Side-chain replacements in a nanobody against 8-oxo-dGTP diphosphatase

The target is a bacterial 8-oxo-dGTP diphosphatase: MGHDDSAAATTRRVHVVAAVIHDGSRLLACRRRRDLSAGGRWEFPGGKVEPGEDAVEALRREIGEELGVDISVGSPLVRSGTVVAATLIDLECRWARLNGPAPTRSSDHDRLRWVDRDELSGFDWCTPDLDAVALLRDGALAPD

The starting binder is a nanobody, numbered sequentially along its chain: EVQLVESGGGLVQAGGSLRLSCVASGITVGTSLLAWYRQPPGNERDWVATIASSGIYYADSVKGRFTVSRDNAKNTLYLQMNSLEPEDTATYYCWDYTNKIWGQGTLVTVSS

Here is the predicted structure of the unmutated complex.
């Protein structure tokens, strides 16, 4: 893993966090606005970790900015790398719970859906999210 | 009642290998959704690997060095750790996603 930065001289690495926000058995899925990269595809909401932030701080900030809600961030579900357009997206998916009412809008998404696990395969997911989706379909539950 | 008991931890030189075991009772390891997590000293618990019906998933930091396997006859989940680095020093935990059960953990110390 940390052996050779020169072998990936043109590939940038970005640490991204995403929230698997759950309410009972349902999960919040978000469709990216069409004018964004990967527009029209579905993802778990989140964003880049900034210098000086840890993953929990970053995720609370991103969800607050995008969805206008506060969350309690739980354990990691999965963290994996995907190369997208010469960038290595190092996506850390974490469980999360709402601290208040569910979001109804998003700055980055044009649809928000609460979905059951057996519905997940019917969505056109962003590639970095696919590992989380597979584990959720397999029955993964929040450890807390 | 479900129990998970980890073993096989210890002190090992950098570059060395260890195999951790997670012996289960109350579940069938061969059909369960199970994971290895680790907690480095002074840090939060971090994900290492998951074995699921959809496949086996590894954190990038361990990919190519660690391998998860099962022994159904012994109802045991294994973590084979090769090319160990000091950064791999942690208490390693077995996790059952379905029953929400942690093991007690086994300490791995990698000296330089």
């Amino acid at each position: 893993m940390g052996h050779d930065d020169s072998a990936a001289a043109t590939t940038r690495r970005v640490h991204v966090v995403a929230a698997v926000i759950h309410d009972g058995s349902r999960l919040l899925a978000c469709r990216r606005r069409r004018d964004l990269s990967a527009g029209g595809r579905w993802e778990f909401p989140g964003g880049k970790v900034e210098p000086g932030e840890d993953a929990v701080e970053a995720l609370r900030r991103e969800i607050g900015e995008e969805l206008g809600v506060d969350i309690s961030v739980g354990s990691p579900l999965v963290r994996s790398g995907t190369v997208v357009a010469a960038t290595l997206i190092d996506l850390e998916c974490r469980w999360a719970r709402l601290n208040g009412p569910a979001p109804t809008r998003s700055s980055d998404h044009d649809r928000l859906r609460w979905v059951d696990r057996d519905e997940l395969s019917g969505f056109d997911w962003c590639t970095p999210d696919l590992d989380a989706v597979a584990l959720l379909r397999d029955g993964a539950l929040a450890p807390d | 009642e479900v129990q998970l008991v980890e073993s096989g931890g210890g002190l090992v030189q950098a570059g060395g290998s260890l195999r951790l075991s997670c012996v289960a009772s109350g579940i069938t390891v061969g059909t369960s959704l199970l994971a290895w997590y680790r907690q480095p000293p002074g840090n939060e618990r971090d994900w290492v690997a998951t074995i699921a019906s959809s496949g086996i998933y590894y954190a990038d930091s361990v990919k190519g060095r660690f391998t998860v396997s099962r022994d159904n006859a012994k109802n045991t989940l294994y973590l084979q750790m090769n090319s160990l680095e000091p950064e791999d020093t942690a208490t390693y935990y077995c996790w059952d996603y379905t029953n929400k059960i942690w093991g007690q953990g086994t300490l791995v110390t990698v000296s330089s």

All structures and outcomes here are computed predictions, not laboratory measurements.

Q: The starting design has no reliably modelled position on the target, so its contacts are unknown. What happens on changing binder alanine 52 to lysine in the CDR2 loop and tyrosine 97 to leucine in the CDR3 loop?

A: Predicted affinity decreases, and the starting design remains the reference, the best design so far on which each variant is built. This variant cannot be placed reliably either, and the effects of its two replacements cannot be separated.

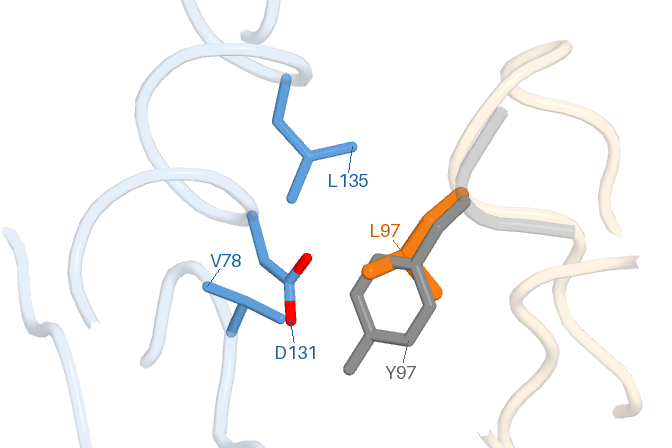
Tyrosine 97 to leucine near target Val78, Asp131 and Leu135, with the old binder laid onto the new pose, the old side chain gray, the new one orange and target residues blue. The close-ups each come from a single predicted structure, whose polar contacts are dashed; the text follows the consensus of the predictions, so the two can differ.

Q: Binder Tyr57 in CDR2 likewise has no assignable contacts. How does changing tyrosine 57 to glycine fare?

A: It comes out behind in the prediction, so Tyr57 stays. Glycine removes an aromatic surface and loosens the backbone, but without a dependable complex, either explanation is conjecture.

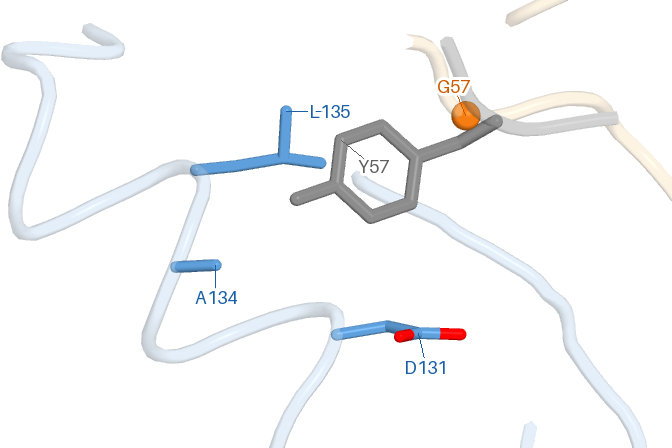
Tyrosine 57 to glycine, with target Asp131, Ala134 and Leu135.

Q: What follows from changing binder lysine 100 to threonine in CDR3, where the lysine's partners are also undefined?

A: Predicted affinity is lower, and the reference keeps Lys100. A long, positive side chain becomes short and neutral, but the binder's placement is still uncertain and no contact explains the loss.

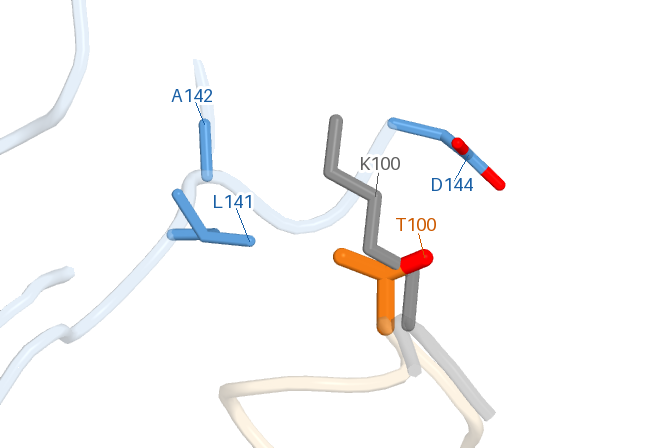
Lysine 100 to threonine, with target Leu141, Ala142 and Asp144.

Q: A variant changes binder threonine 28 to aspartate in CDR1 and serine 53 to alanine in CDR2. Neither old residue has a known partner. What is the result?

A: The modelled interface improves, and this variant becomes the reference. The binder now takes a definite position, in which its Ala53 grazes target Asp138 and its Asp28 makes no consistent contact. So little direct contact suggests an indirect effect, perhaps on loop shape, and neither replacement can be credited alone.

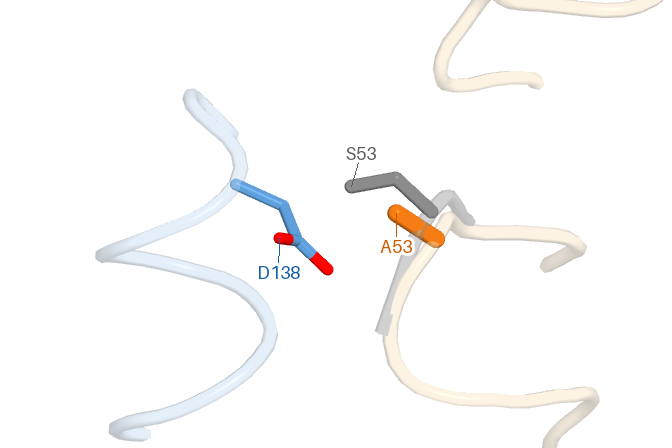
Serine 53 to alanine, with target Asp138.

Q: In this reference, binder Leu33 in CDR1 rests against target Asp138, Gly139 and Ala140. What does changing leucine 33 to isoleucine do?

A: Predicted affinity decreases, so Leu33 stays. The variant loses its well-defined placement. Isoleucine is as large and as hydrophobic as leucine but branches closer to the backbone, which suggests that shape matters against this stretch of the target.

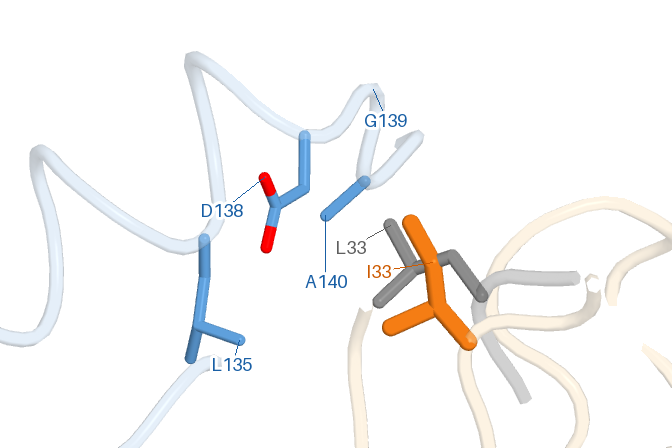
Leucine 33 to isoleucine, with target Leu135, Asp138, Gly139 and Ala140.

Q: Binder Ser54 in CDR2 hydrogen bonds to target Asp138 through both backbone and side chain, while binder Thr98 in CDR3 only brushes target Leu141. What about changing serine 54 to tyrosine together with threonine 98 to tyrosine?

A: The pair comes out behind in the prediction and is dropped. The complex is too uncertain to show new contacts. A bulky ring at binder position 54 may be unable to reproduce serine's close hydrogen bonding, though either tyrosine could be responsible.

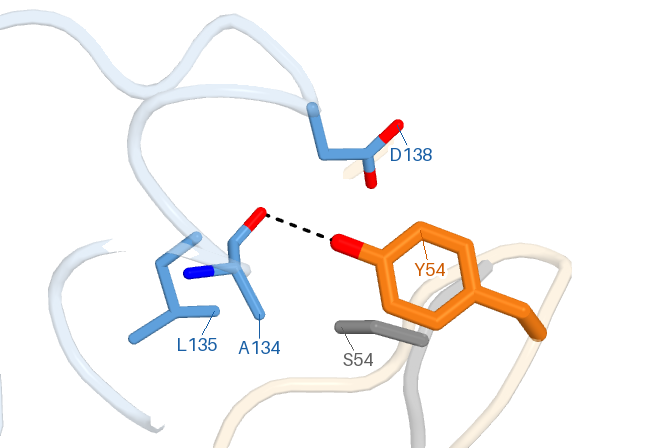
Serine 54 to tyrosine, with target Ala134, Leu135 and Asp138.

Q: Binder Tyr57 lies against target Asp131 and Leu135 in a helix. Binder Lys100 touches target Leu141, forms a salt bridge with target Asp144 and sits near the like charge of target Arg97. How does the design respond to changing tyrosine 57 to valine and lysine 100 to arginine?

A: Predicted affinity is much lower, and the reference is unchanged. No dependable arrangement emerges. Valine probably cannot span the surface that the ring covers, and arginine keeps the charge but alters its geometry. The share of each in the loss is unknown.

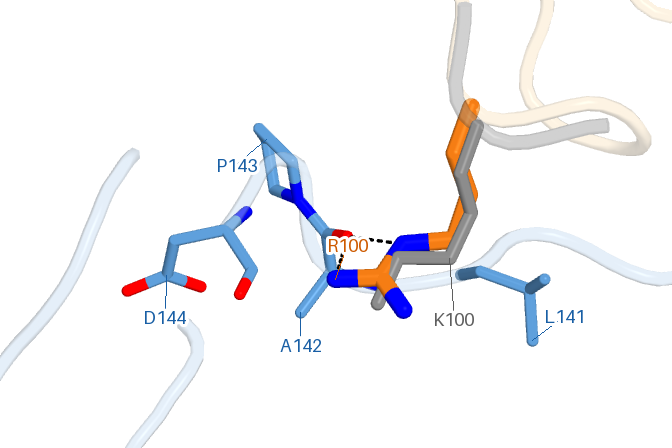
Lysine 100 to arginine, with target Leu141, Ala142, Pro143 and Asp144.

Q: Binder Leu33 meets target residues 138 to 140, and binder Ser54 hydrogen bonds to target Asp138. What comes of changing leucine 33 to tyrosine and serine 54 to valine?

A: The modelled interface deteriorates sharply, and neither replacement is kept. The binder no longer settles in a clear position. Tyrosine may crowd the target loop and valine has no hydroxyl to offer, so both could disturb the region around target Asp138.

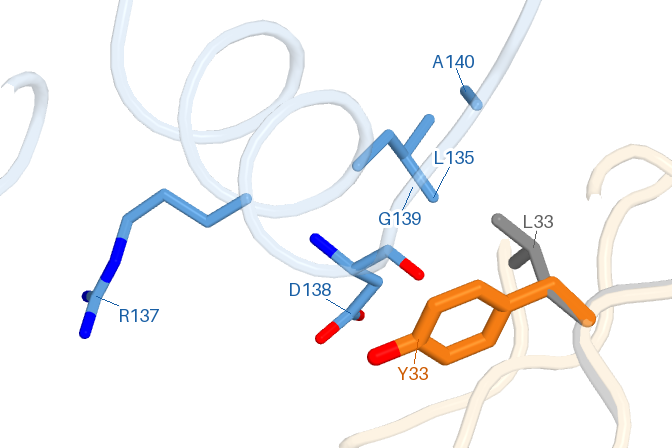
Leucine 33 to tyrosine, with the variant laid onto the earlier design's pose beside target Leu135, Arg137, Asp138, Gly139 and Ala140.

Q: Binder Tyr97 in CDR3 sits against target Ala140 and Leu141. What is the effect of changing tyrosine 97 to tryptophan?

A: Predicted affinity is about the same, and the reference retains Tyr97. The larger ring keeps both contacts and also reaches target Leu77 and target Trp95, while binder Asp60 gains a salt bridge with target Arg13. The position appears to accept either aromatic residue, and added contacts do not necessarily bring a better prediction.

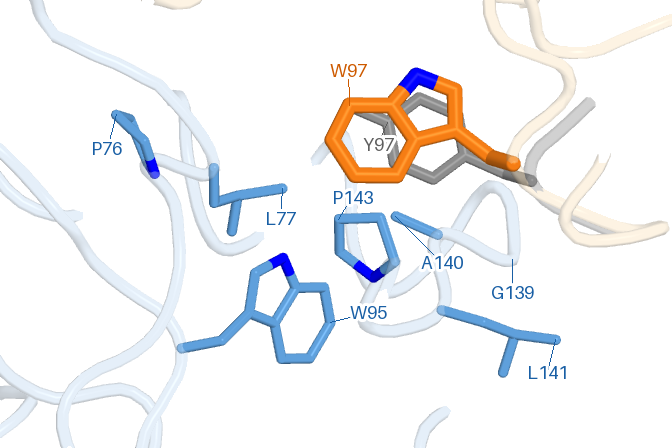
Tyrosine 97 to tryptophan, with target residues including Leu77, Trp95, Ala140 and Leu141.

Q: What happens on changing binder leucine 33 to asparagine, where the leucine contacts target Asp138, Gly139 and Ala140?

A: This variant comes out behind in the prediction and is set aside. Its contacts cannot be read reliably. Asparagine branches at the same point as leucine but is smaller and polar. Taken with the isoleucine result, this suggests that the site favors both leucine's shape and its nonpolar surface.

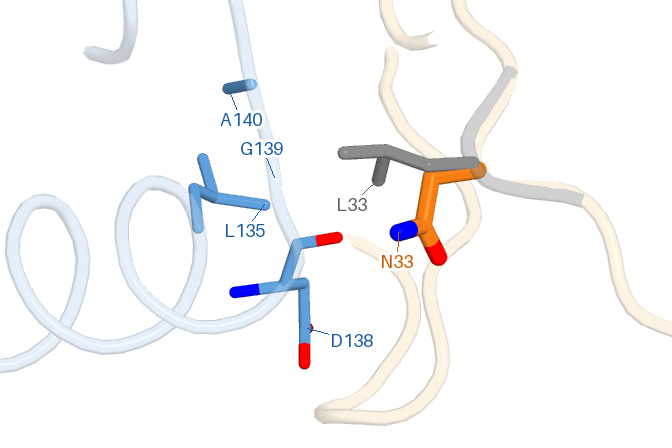
Leucine 33 to asparagine, with the variant laid onto the earlier design's pose beside target Leu135, Asp138, Gly139 and Ala140.

Q: Binder Ser54 hydrogen bonds to the negatively charged target Asp138. How does changing serine 54 to lysine turn out?

A: Predicted affinity decreases, so Ser54 stays. The complex becomes poorly defined despite the complementary charge. A plausible reason is that this position lies close to the aspartate, where a short hydroxyl fits and a long lysine overshoots.

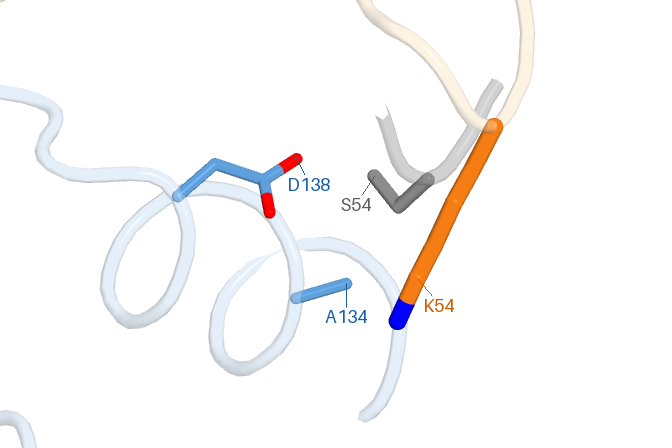
Serine 54 to lysine, with target Ala134 and Asp138.

Q: Binder Thr98 makes only glancing contact with target Leu141. How does changing threonine 98 to arginine turn out?

A: Predicted affinity increases greatly, and the variant becomes the reference. Binder Arg98 forms a salt bridge with target Asp138, hydrogen bonds to its backbone and lies against target Gly139. Arginine's reach and multiple hydrogen bond donors probably suit this helix end, which offers both a carboxylate and a backbone carbonyl.

The surrounding interface also adjusts. Binder Tyr57 gains contact with target Val78 and a hydrogen bond to target Asp131, and binder Asp60 meets target Arg79. Binder Leu33 and Thr50 lose touch with target Gly139 and Leu135, respectively, and a salt bridge from binder Glu44 to target Arg94 disappears.

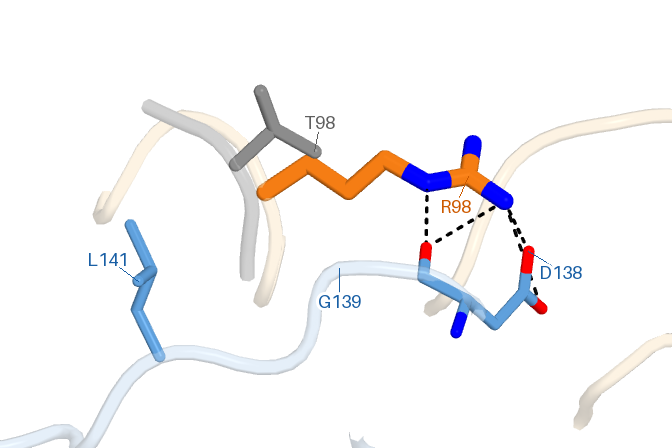
Threonine 98 to arginine, with target Asp138, Gly139 and Leu141.

Q: Binder Tyr57 now touches target Val78 and Ser80 on a strand and target Asp131 and Leu135 on the helix, with a hydrogen bond to that aspartate. What does changing tyrosine 57 to phenylalanine do?

A: The modelled interface deteriorates, and Tyr57 is retained. Phenylalanine touches the same target residues but cannot make the hydrogen bond. Since only the hydroxyl is removed, that bond is the likely source of tyrosine's advantage.

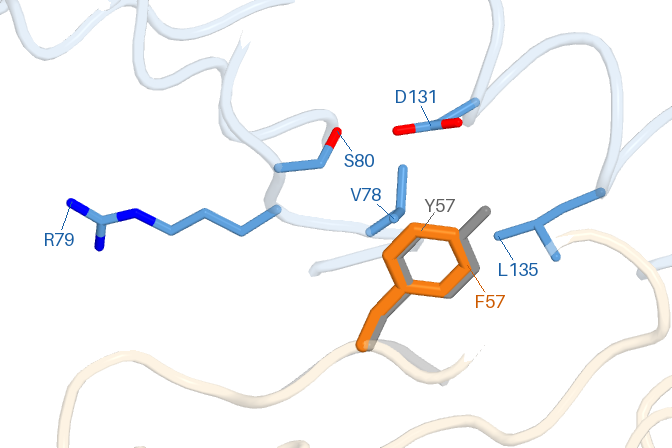
Tyrosine 57 to phenylalanine, with target Val78, Arg79, Ser80, Asp131 and Leu135.

Q: The neighboring binder Tyr58 in CDR2 just skims target Arg79. What follows from changing tyrosine 58 to leucine?

A: The variant comes out far behind in the prediction and is not kept. Leucine skims the same arginine, but a backbone hydrogen bond between binder Tyr97 and target Leu141 is lost elsewhere. The local contacts do not explain so large a change. The ring may help support the binder's own structure.

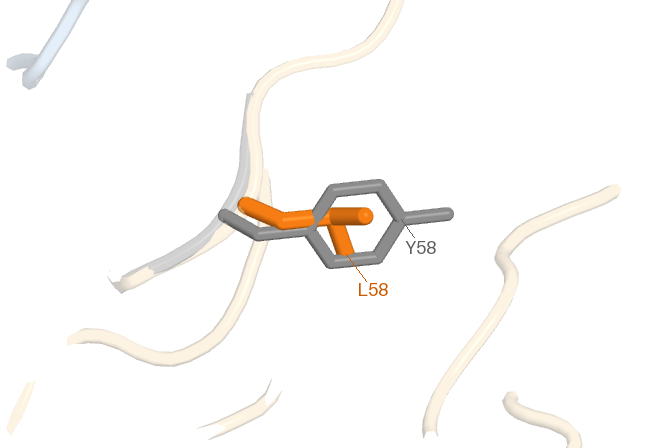
Tyrosine 58 to leucine, with no target residue close enough to be drawn.

Q: Binder Leu33 contacts target Asp138 and Ala140, while binder Arg98 bonds to target Asp138 and touches target Gly139. What is the result of changing leucine 33 to tyrosine and arginine 98 to isoleucine?

A: Predicted affinity decreases steeply, and the reference stands. The binder's position becomes uncertain. Isoleucine cannot supply arginine's salt bridge or side-chain hydrogen bond, which probably matters, but tyrosine at binder position 33 also appears in an earlier losing pair and may contribute.

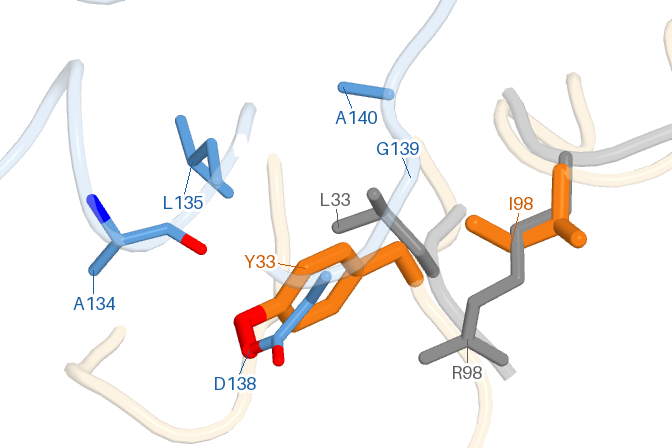
Leucine 33 to tyrosine and arginine 98 to isoleucine, with target Ala134, Leu135, Asp138, Gly139 and Ala140.

Q: Binder Tyr57 spans the target's strand and helix and hydrogen bonds to target Asp131. What about changing tyrosine 57 to arginine?

A: Predicted affinity is much lower, so the tyrosine stays. Arginine forms a salt bridge with target Asp131 but gives up target Val78, Ser80 and Leu135. Binder framework residues Tyr37, Trp47 and Asp60 also lose their respective contacts with target Pro143, Pro76 and Arg79.

In exchange, binder Glu44 pairs with target Arg94, binder Thr50 touches target Leu135, and binder Ser54 hydrogen bonds to target Asp138. These gains apparently cannot make up for the lost packing of the ring and framework.

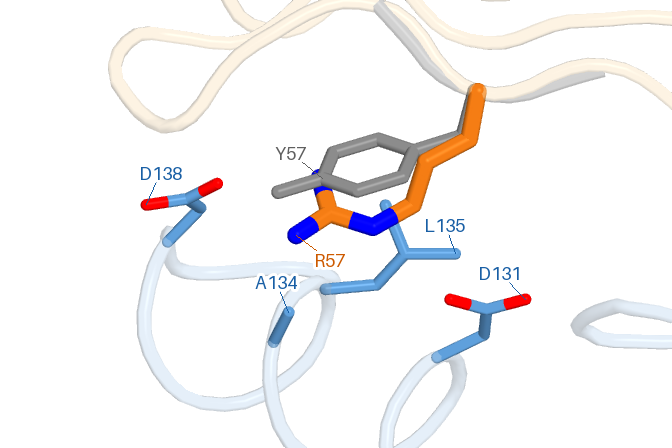
Tyrosine 57 to arginine, with the old binder laid onto the new pose beside target Asp131, Ala134, Leu135 and Asp138.

Q: Binder Ile56 in CDR2 has no consistent contact with the target. What happens on changing isoleucine 56 to threonine?

A: The variant comes out ahead in the prediction and becomes the reference. Threonine makes no lasting contact either, so contacts do not account for the gain. A smaller, more polar residue may suit the loop that presents binder Tyr57.

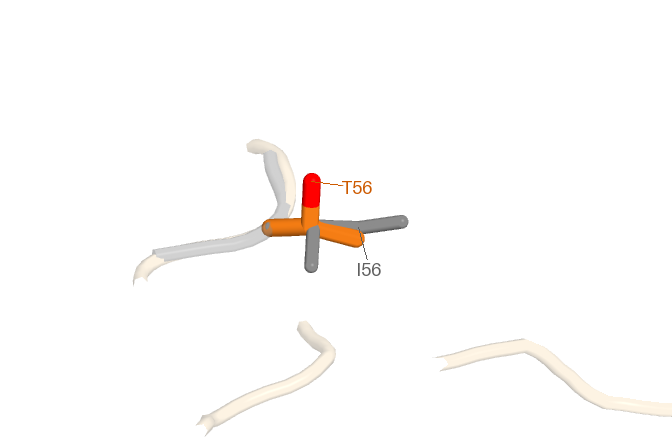
Isoleucine 56 to threonine, with no target residue close enough to be drawn.

This is the best design overall, with a confidently modelled interface and much higher predicted affinity than the start. It carries threonine 28 to aspartate, serine 53 to alanine, isoleucine 56 to threonine and threonine 98 to arginine.

Its sequence is: EVQLVESGGGLVQAGGSLRLSCVASGIDVGTSLLAWYRQPPGNERDWVATIAASGTYYADSVKGRFTVSRDNAKNTLYLQMNSLEPEDTATYYCWDYRNKIWGQGTLVTVSS

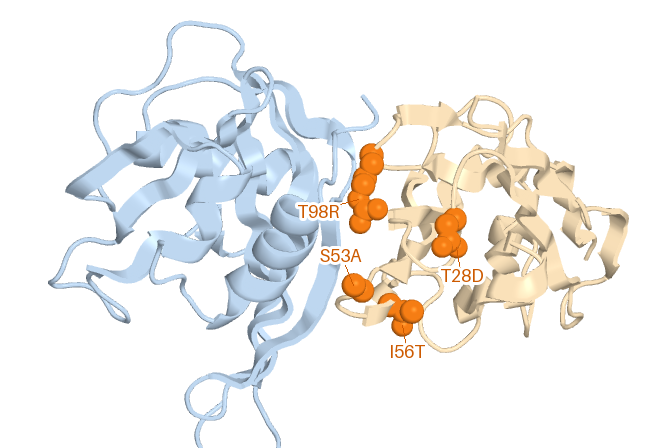
The whole final complex, with the target pale blue, the binder pale orange and the side chains that differ from the start as orange spheres.

Against this target, the predictions favor a binder that engages two helix aspartates while covering the nonpolar surface beside them. At binder position 98 they favor arginine, which reaches both the side chain and backbone of target Asp138. At binder position 57 they favor tyrosine, whose ring covers target Val78 and Leu135 while its hydroxyl bonds to target Asp131. Leucine suits binder position 33, against target Asp138 and Ala140, and either tyrosine or tryptophan suits position 97, beside target Ala140 and Leu141.

Binder Lys100 also touches target Leu141. Binder Tyr37, Trp95 and Trp102 gather around target Pro143, and binder Trp47 covers target Pro76, Val78 and Arg79, although no variant tests these aromatic residues.

The predictions favor keeping binder Ser54 and Tyr58, and they prefer threonine to isoleucine at position 56, so residues with little direct contact still deserve care. They argue against altered branching or polarity at binder position 33, long or bulky side chains at 54, and losing the ring or hydroxyl at 57. They also argue against adding a positive charge simply because a target aspartate is near: it helps from position 98, but not from 54 or 57.